Side-chain replacements in a nanobody directed at a gammaproteobacterial lumazine-binding domain protein

Target, the lumazine-binding domain protein: MLKRWIYALAATLLLTGCGGPNNTPEGIAEAFLQAAYGNDVDALFEYIDVPEGTGDEEVALVRGKLSAQLARTEKYTESQGGLDRIEVQAPTLSNDDSQARIEAIVHFNNSDAKPKTERLRLNKVDGDWKIKI

Starting nanobody (VHH): EVQLVESGGGLVQAGGSLRLSCAASGFFAFIGDVYWYRQAPGKQRVVVASILLDGSIDYSNSVKGRFTISRDNAKNTVYLQMNSLKPEDTAVYYCARRLIGSPNADAHWGQGTQVTVSS

The two are predicted to dock like this:
């Protein structure tokens, strides 16, 4: 009974559009900012570049710092009426297409709120685009 | 991305003091592992002080006891208090922040600030 409910929940999550972002600078940047502005540190860690050989204790410290930053971002977002949408601009790619720079404009539901421009760097890691922090 | 700005350099007499600042801004402006480097004229850039994410502090032998590194997380700023300055301390001073994972040399660098110590 418990295993059947777990499978149903997993299937439901997959059907709700959790199919993951396109593996492009634009898709990863949008997914990253959705996680960041949604205060979802677990999702955020799927999109960031964590170098090989990074120790578990260092990852835990960085995770704690990111969680605190995301809590502050959530408080700011709520003060602006909540997240409306993320408008991703065209990226600038390196000559070998292994790095990207991208801007995104974060829009809030309060019509008086000024949009925020977020600037991101990305590396291609084993074929996957990841956010460089 | 993080941006780093050094300030506080200048001309000072030997025996004097200066306080350098490294201010971080941007989405991930929180302070990670921070290193102060210096580059004397015609020399290679070398580390003089570090403060890591876990709070560990280290100094090169040439500055130990005279320089103090500190961090103000509320201001996203790292300081280098430099006392008992010597002409040999004359250099451009740079701060650098390393991302998580020490094997990657993918640090963010500031533009540097000149320190000149006269005899």
């Amino acid at each position: 009974m418990l295993k059947r409910w777990i499978y149903a929940l997993a299937a439901t999550l997959l059907l709700t559009g959790c199919g993951g972002p396109n593996n492009t600078p634009e898709g990863i940047a949008e997914a990253f900012l959705q996680a960041a502005y949604g205060n979802d540190v677990d999702a955020l860690f799927e999109y960031i570049d964590v170098p090989e050989g990074t120790g578990d204790e260092e990852v835990a410290l960085v995770r704690g710092k990111l969680s605190a930053q995301l809590a502050r971002t959530e408080k700011y977002t709520e003060s602006q009426g909540g997240l409306d949408r993320i408008e991703v601009q065209a990226p600038t790619l390196s000559n070998d297409d292994s790095q990207a720079r991208i801007e995104a404009i974060v829009h809030f539901n309060n019509s008086d709120a000024k949009p925020k421009t977020e600037r991101l760097r990305l590396n291609k890691v084993d074929g996957d685009w990841k956010i460089k922090i | 991305e993080v941006q780093l700005v050094e300030s506080g350099g200048g001309l000072v007499q030997a025996g004097g003091s200066l306080r350098l600042s490294c201010a971080a801004s941007g989405f991930f402006a929180f302070i990670g592992d921070v290193y102060w480097y210096r580059q004397a004229p015609g020399k290679q850039r070398v580390v003089v002080a570090s403060i890591l994410l876990d709070g560990s502090i280290d100094y090169s032998n040439s500055v130990k006891g005279r320089f103090t590194i500190s961090r103000d997380n509320a201001k996203n700023t790292v300081y280098l208090q430099m006392n008992s300055l010597k002409p040999e301390d004359t250099a451009v001073y740079y701060c650098a922040r390393r991302l998580i994972g020490s094997p990657n040399a993918d640090a963010h660098w500031g533009q540097g600030t000149q320190v000149t110590v006269s005899s």

The site comprised a helical surface of the target, including Phe32, Ala36 and residues from Glu58 to Thr73, together with the loop around Pro51, strand residues between Glu118 and Asn123, and the terminal Lys132 and Ile133. Both chains were numbered sequentially, without an antibody scheme. All structures and changes in binding were computed by a model that assessed predicted interfaces; none was measured. Each nanobody mutant was made from, and compared with, the best design up to that point, termed the reference.

Phe27Arg, in CDR1, ranked lower than the starting design. The phenylalanine had rested against target Phe32, Ala36 and Glu118, whereas the mutant could not be placed reliably. A charged side chain probably suited this largely nonpolar patch poorly, despite the nearby glutamate.

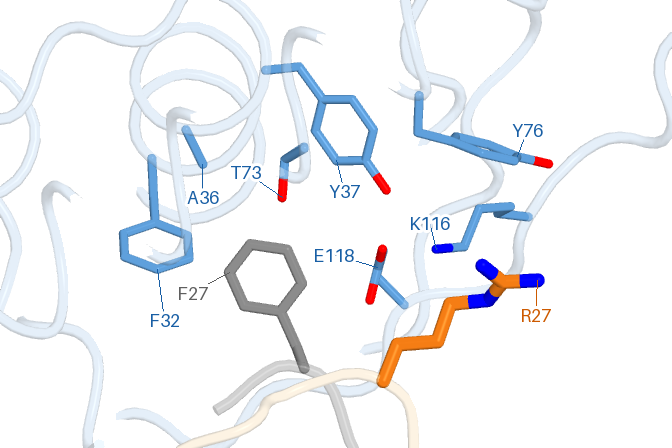
Phe27Arg laid onto the reference pose, with the old side chain gray, the new one orange and target residues, including Phe32, Ala36 and Glu118, blue. Throughout, dashed lines are the polar contacts of just the one model drawn; the discussion ignores those that don't recur across predictions.

At the next CDR1 position, Phe28Ile underperformed in silico. The original ring had contacted a hydrophobic cluster formed by target Phe32, Leu66 and Ile133. Isoleucine yielded no dependable binding geometry, suggesting that hydrophobicity was insufficient without the size or flat shape of the ring.

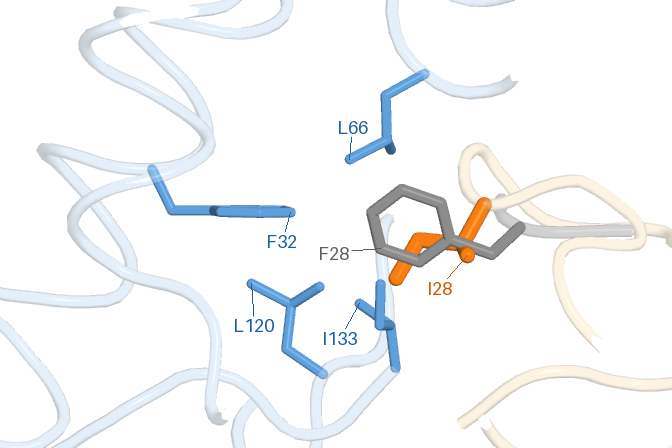
Phe28Ile beside target Phe32, Leu66, Leu120 and Ile133.

The CDR3 mutant Asn104Tyr/Asp106Gly ranked about level with the reference and was not retained. Neither residue at position 104 engaged the target consistently. Gly106 gave up a salt bridge to target Lys132, while nanobody Leu99 exchanged its contact with Lys132 for one with Val62. The salt bridge thus appeared dispensable in this setting.

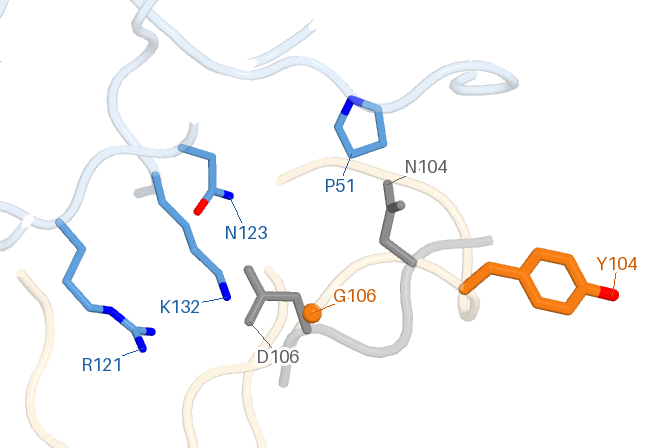
Asn104Tyr/Asp106Gly with target Pro51, Arg121, Asn123 and Lys132.

Phe28Gly was predicted to bind worse. Glycine left no side chain to meet target Phe32, Leu66 and Ile133, and the arrangement of the complex became uncertain. Lost nonpolar contact was a likely cause, perhaps compounded by a more flexible CDR1.

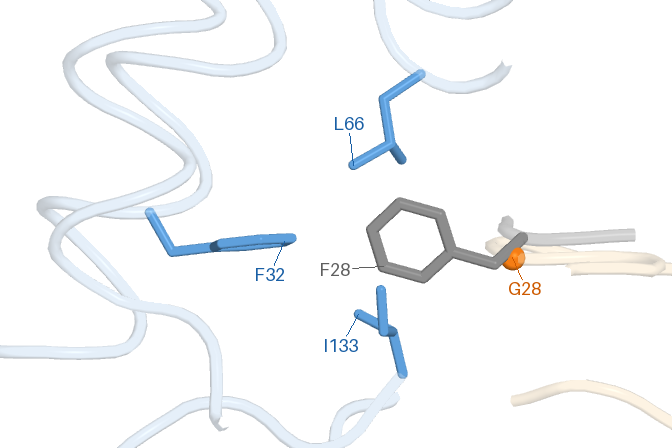
Phe28Gly superimposed on the reference pose, with target Phe32, Leu66 and Ile133.

Ile100Phe/Gly101Ser, in CDR3, ranked far higher and became the reference. Ile100 had touched target Val62 and Ile133; the larger Phe100 kept Val62 and spread across Val50, Pro51, Thr54 and Glu58. Ser101 preserved the backbone hydrogen bond to target Glu58 and added a side-chain bond to it. In CDR1, Phe27 gained target Thr73, and the new partners of Phe28 included Gln69 and Leu70. A ring spanning the target's loop and helix plausibly seated the nanobody better, although this comparison did not separate the two replacements.

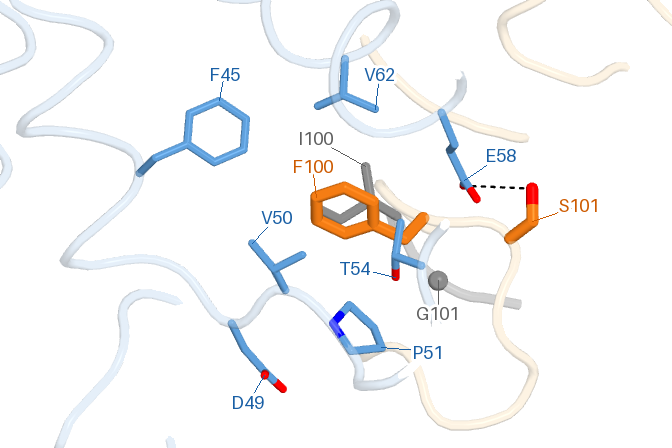
Ile100Phe/Gly101Ser among target residues including Val50, Pro51, Thr54, Glu58 and Val62.

By the model, Phe28Tyr was less likely to bind than this new reference. Phe28 had been surrounded by target Phe32, Leu44, Leu66, Gln69, Leu70 and Ile133, of which tyrosine retained only Ile133. The added hydroxyl was presumably hard to accommodate in a close-fitting, mostly nonpolar pocket. A new backbone hydrogen bond between nanobody Phe27 and target Gln69 did not compensate.

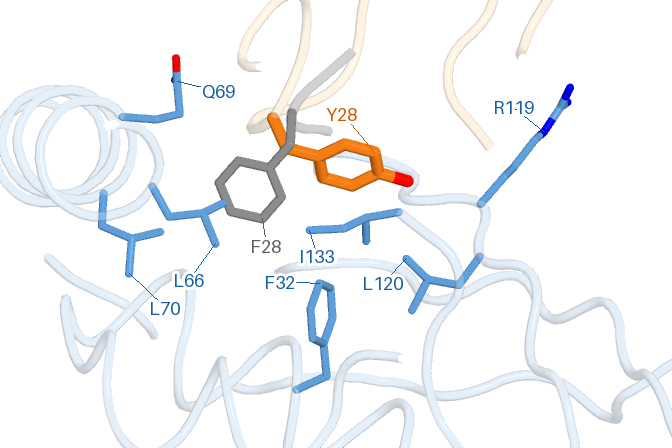
Phe28Tyr near target Phe32, Leu66, Gln69, Leu70 and Ile133.

Phe30Gly/Ser101Gly left predicted binding essentially unchanged, and the reference was kept. Position 30, in CDR1, had no persistent partner before or after. Gly101 lost the hydrogen bonds to target Glu58, but nanobody Phe100 acquired a backbone bond to that residue and a contact with Ile133. The tolerance of glycine at 101 hinted that Phe100 had supplied much of the earlier gain, with the caveat that position 30 also changed.

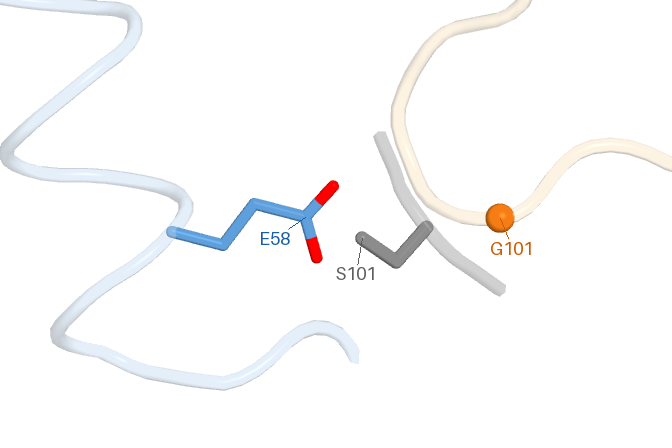
The Ser101Gly replacement opposite target Glu58.

Leu53Gln/Arg97Asp underperformed the reference in silico. In CDR2, Leu53 had lain against target Leu61, Val62 and Lys65, but the polar glutamine reached only Lys65. In CDR3, Arg97 had donated a hydrogen bond to the backbone of target Ile133, which the shorter, negatively charged aspartate did not replace. Nanobody Phe28 also parted from Gln69 and Leu70. Either replacement could have been responsible.

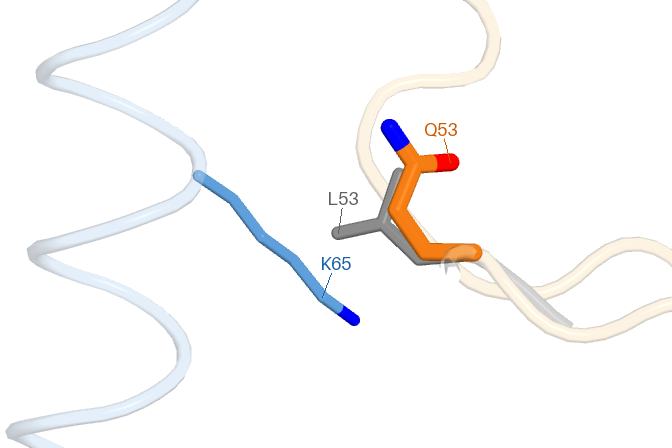
Leu53Gln and target Lys65, with the reference nanobody laid onto the mutant pose.

The CDR3 replacement Leu99Phe ranked lower. Phenylalanine kept the leucine's contacts with target Val62 and Ile133 and added Leu66. Elsewhere, hydrogen bonds from nanobody Ser101 to target Glu58 and from Asp106 to target Asn123 disappeared, although Asp106 formed a salt bridge with Lys132. The bulkier ring may have gained its extra contact by displacing the rest of the loop.

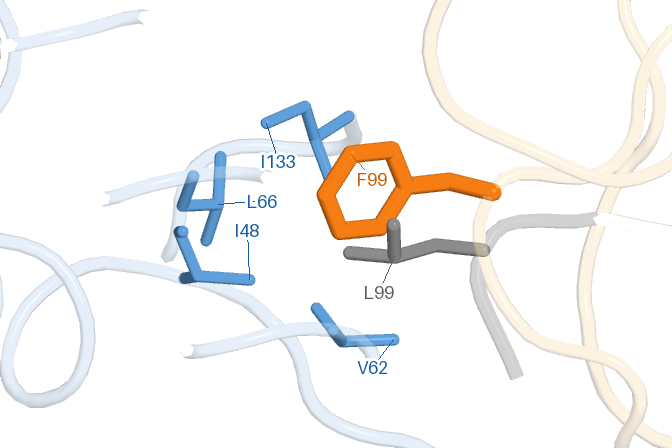
Leu99Phe with target Ile48, Val62, Leu66 and Ile133.

For Phe28Val/Leu99Tyr, the model predicted worse binding. Val28 was out of the hydrophobic pocket and only grazed target Glu118, while Tyr99 kept Ile133 but lost Val62. The nanobody shifted on the target, bringing its Phe30 against Leu66 and Gln69 and breaking a salt bridge between its Glu1 and target Arg121. Shrinking one nonpolar anchor while enlarging another apparently disturbed the overall fit.

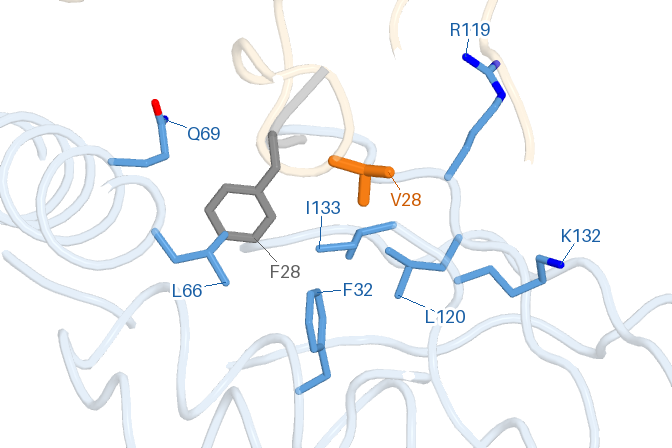
Phe28Val with target residues including Phe32, Leu66, Gln69 and Ile133.

Asp33Asn, in CDR1, outperformed the reference in silico and was carried forward. Asp33 had held a negative charge close to that of target Glu58. Asparagine, similar in size but neutral, made only marginal contact there, and no other contacts changed. Relief of electrostatic repulsion was the simplest explanation, illustrating how an interface could improve without a new bond.

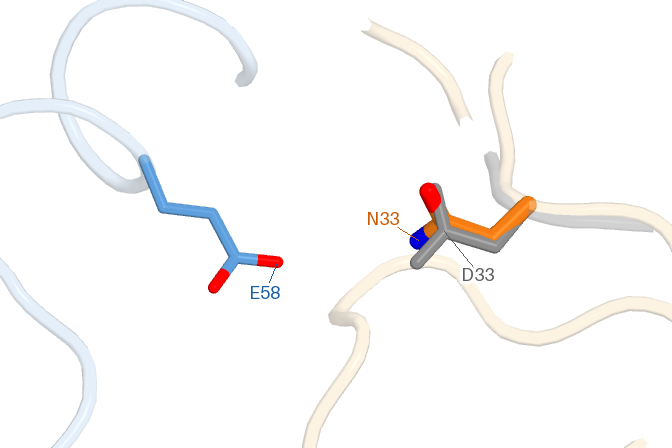
Asp33Asn next to target Glu58.

On this background, Phe28Lys was less likely to bind, by the model. Lysine hydrogen-bonded to the backbone of target Arg119 and still touched Ile133, but abandoned Phe32, Leu44, Leu66, Gln69 and Leu70. Burying a charge among nonpolar groups is costly, which probably kept the side chain out of the pocket.

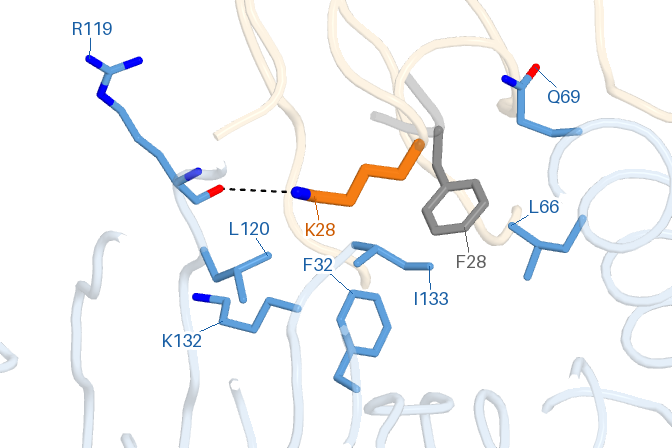
Phe28Lys alongside target Phe32, Leu66, Gln69, Arg119 and Ile133.

Asp54Glu/Ser101Asp performed about as well as the reference in silico and was not adopted. The longer Glu54, in CDR2, made fuller contact with target Leu61. Asp101 kept the backbone hydrogen bond to target Glu58 but lost the side-chain bond. A carboxylate near Glu58 carried no evident net penalty here, either because the two replacements offset each other or because repulsion depended on exact placement.

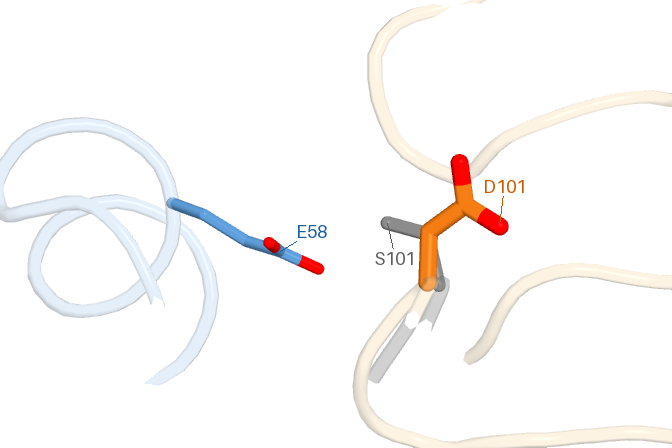
The Ser101Asp replacement beside target Glu58.

Ser101Gly/Ala107Leu, both in CDR3, ranked far lower. Gly101 retained only the backbone bond to target Glu58. Ala107 had formed a backbone hydrogen bond with target Lys132, whereas Leu107 merely brushed Arg121. Nanobody His108 also lost Lys132 and Ile133, though Asp106 regained its salt bridge. Since Gly101 had been tolerated earlier, disruption at the target's C terminus by the larger leucine seemed the likelier cause, but it was not tested alone.

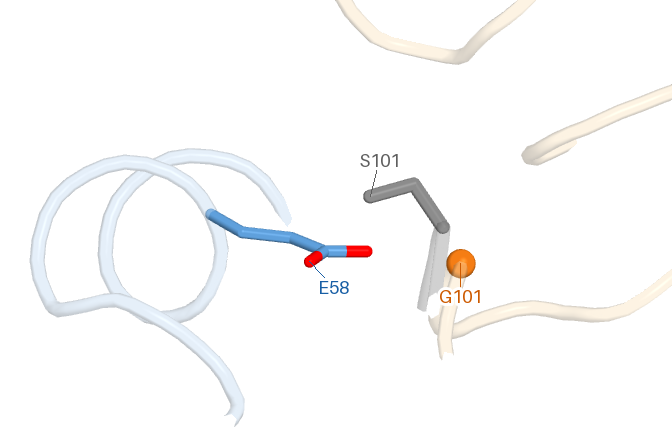
Ser101Gly shown with target Glu58.

Phe27Arg/Phe100Tyr was predicted to bind much worse. In the reference, Phe27 had covered target Ala36 and Thr73, and Phe100 the patch between Val50 and Val62. The mutant gave no trustworthy complex, so its contacts could not explain the result. Arg27 had already been unfavorable alone, leaving the effect of the tyrosine hydroxyl unresolved.

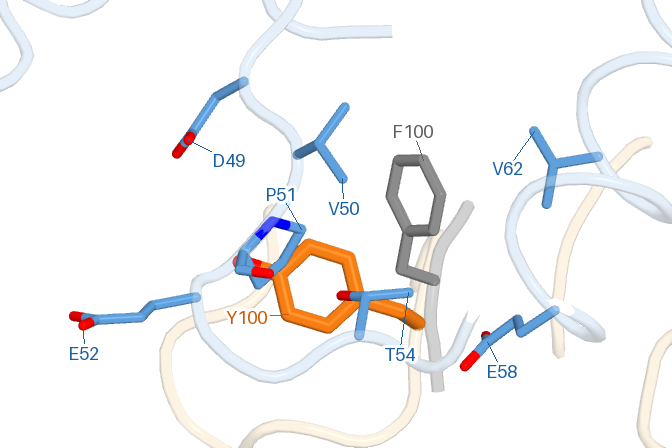
Phe100Tyr overlaid on the reference pose, near target Val50, Pro51, Thr54, Glu58 and Val62.

With Ser101Gly/Pro103Gly, the nanobody underperformed in silico. Gly101 again held target Glu58 through the backbone only. Pro103 had lacked a regular partner, and Gly103 scarcely reached target Pro51, while the intervening Ser102 lost its own contact with Pro51. Introducing two glycines, one in place of a rigid proline, may have made CDR3 harder to hold in its bound shape.

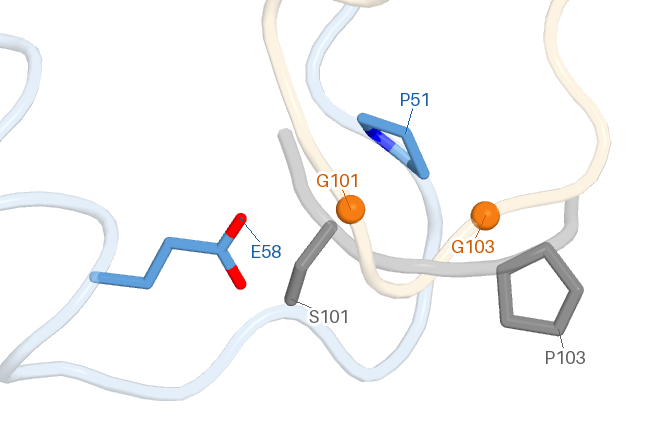
Ser101Gly/Pro103Gly with target Pro51 and Glu58.

Leu99Tyr alone ranked below the reference. Like phenylalanine, tyrosine added target Leu66 to the existing Val62 and Ile133 contacts. At target Lys132, the salt bridge from nanobody Asp106 returned and the contact from His108 was lost. Both aromatic replacements therefore suggested that a ring at 99 unsettled neighboring parts of CDR3.

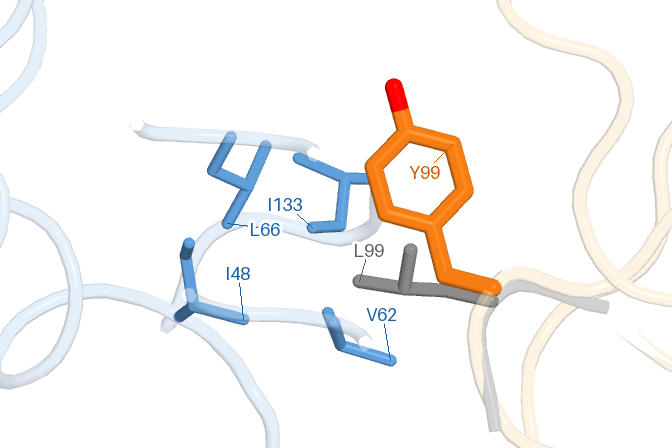
Leu99Tyr among target Ile48, Val62, Leu66 and Ile133.

The model rated the CDR1 mutant Ile31Tyr/Asn33Tyr less likely to bind. Position 31 made no lasting contact as either residue, while Tyr33 lay against target Glu58 and hydrogen-bonded to it, which asparagine had not done. These contacts did not account for the decline.

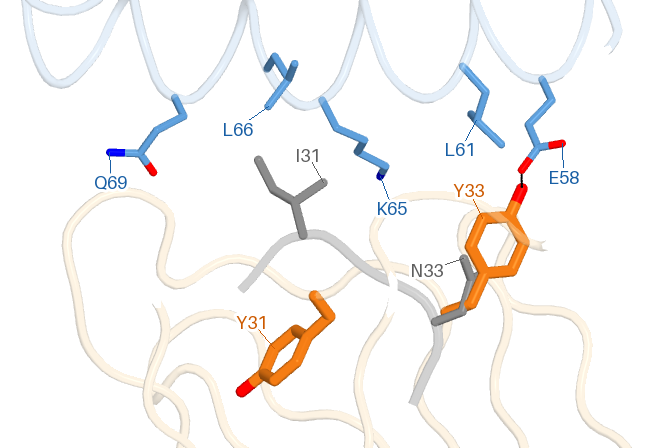
Ile31Tyr/Asn33Tyr with target Glu58, Leu61, Lys65, Leu66 and Gln69.

The best design overall carried Asp33Asn/Ile100Phe/Gly101Ser. It ranked far higher than the starting nanobody, and its interface was predicted with confidence.

Final nanobody: EVQLVESGGGLVQAGGSLRLSCAASGFFAFIGNVYWYRQAPGKQRVVVASILLDGSIDYSNSVKGRFTISRDNAKNTVYLQMNSLKPEDTAVYYCARRLFSSPNADAHWGQGTQVTVSS

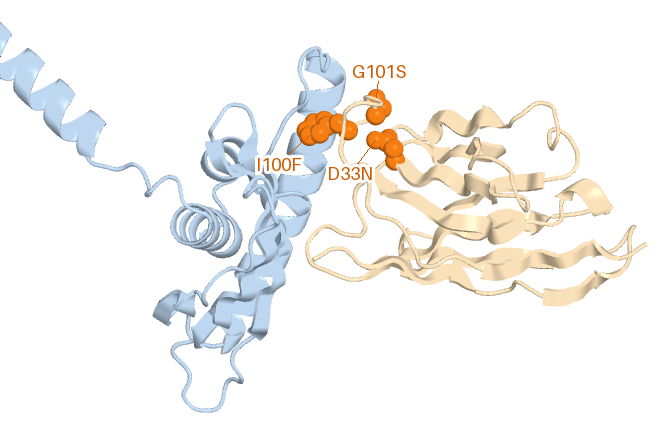
The whole final complex, with the target pale blue, the nanobody pale orange and the side chains that differ from the start as orange spheres.

Taken together, the predictions favored nonpolar side chains matched in shape to each part of the site. Nanobody position 28 called for phenylalanine in the pocket around target Phe32, Leu66 and Leu70, where smaller, hydroxylated and charged alternatives all ranked lower. Phenylalanine was also preferred at 27, against target Ala36 and Thr73, and featured at 100 in the best designs, between the Pro51 loop and Val62. Leucine suited positions 53 and 99, both touching target Val62. Near target Glu58, the model favored a compact, neutral asparagine at 33 and was more permissive at 101. Hydrogen bonds from nanobody Glu1, Arg97, Asp106 and Ala107 to target Arg119, Ile133, Asn123 and Lys132, respectively, lined the interface, with His108 resting against the C terminus.

The predictions argued against positive charge at 27 or 28, aspartate at 33 and aromatic rings at 99. Paired replacements cautioned, less directly, against glutamine at 53 with aspartate at 97, tyrosines at 31 and 33, bulk at 107 and glycines at both 101 and 103. Additional contacts, even a salt bridge to target Lys132, were not favored when they came at the expense of the existing fit.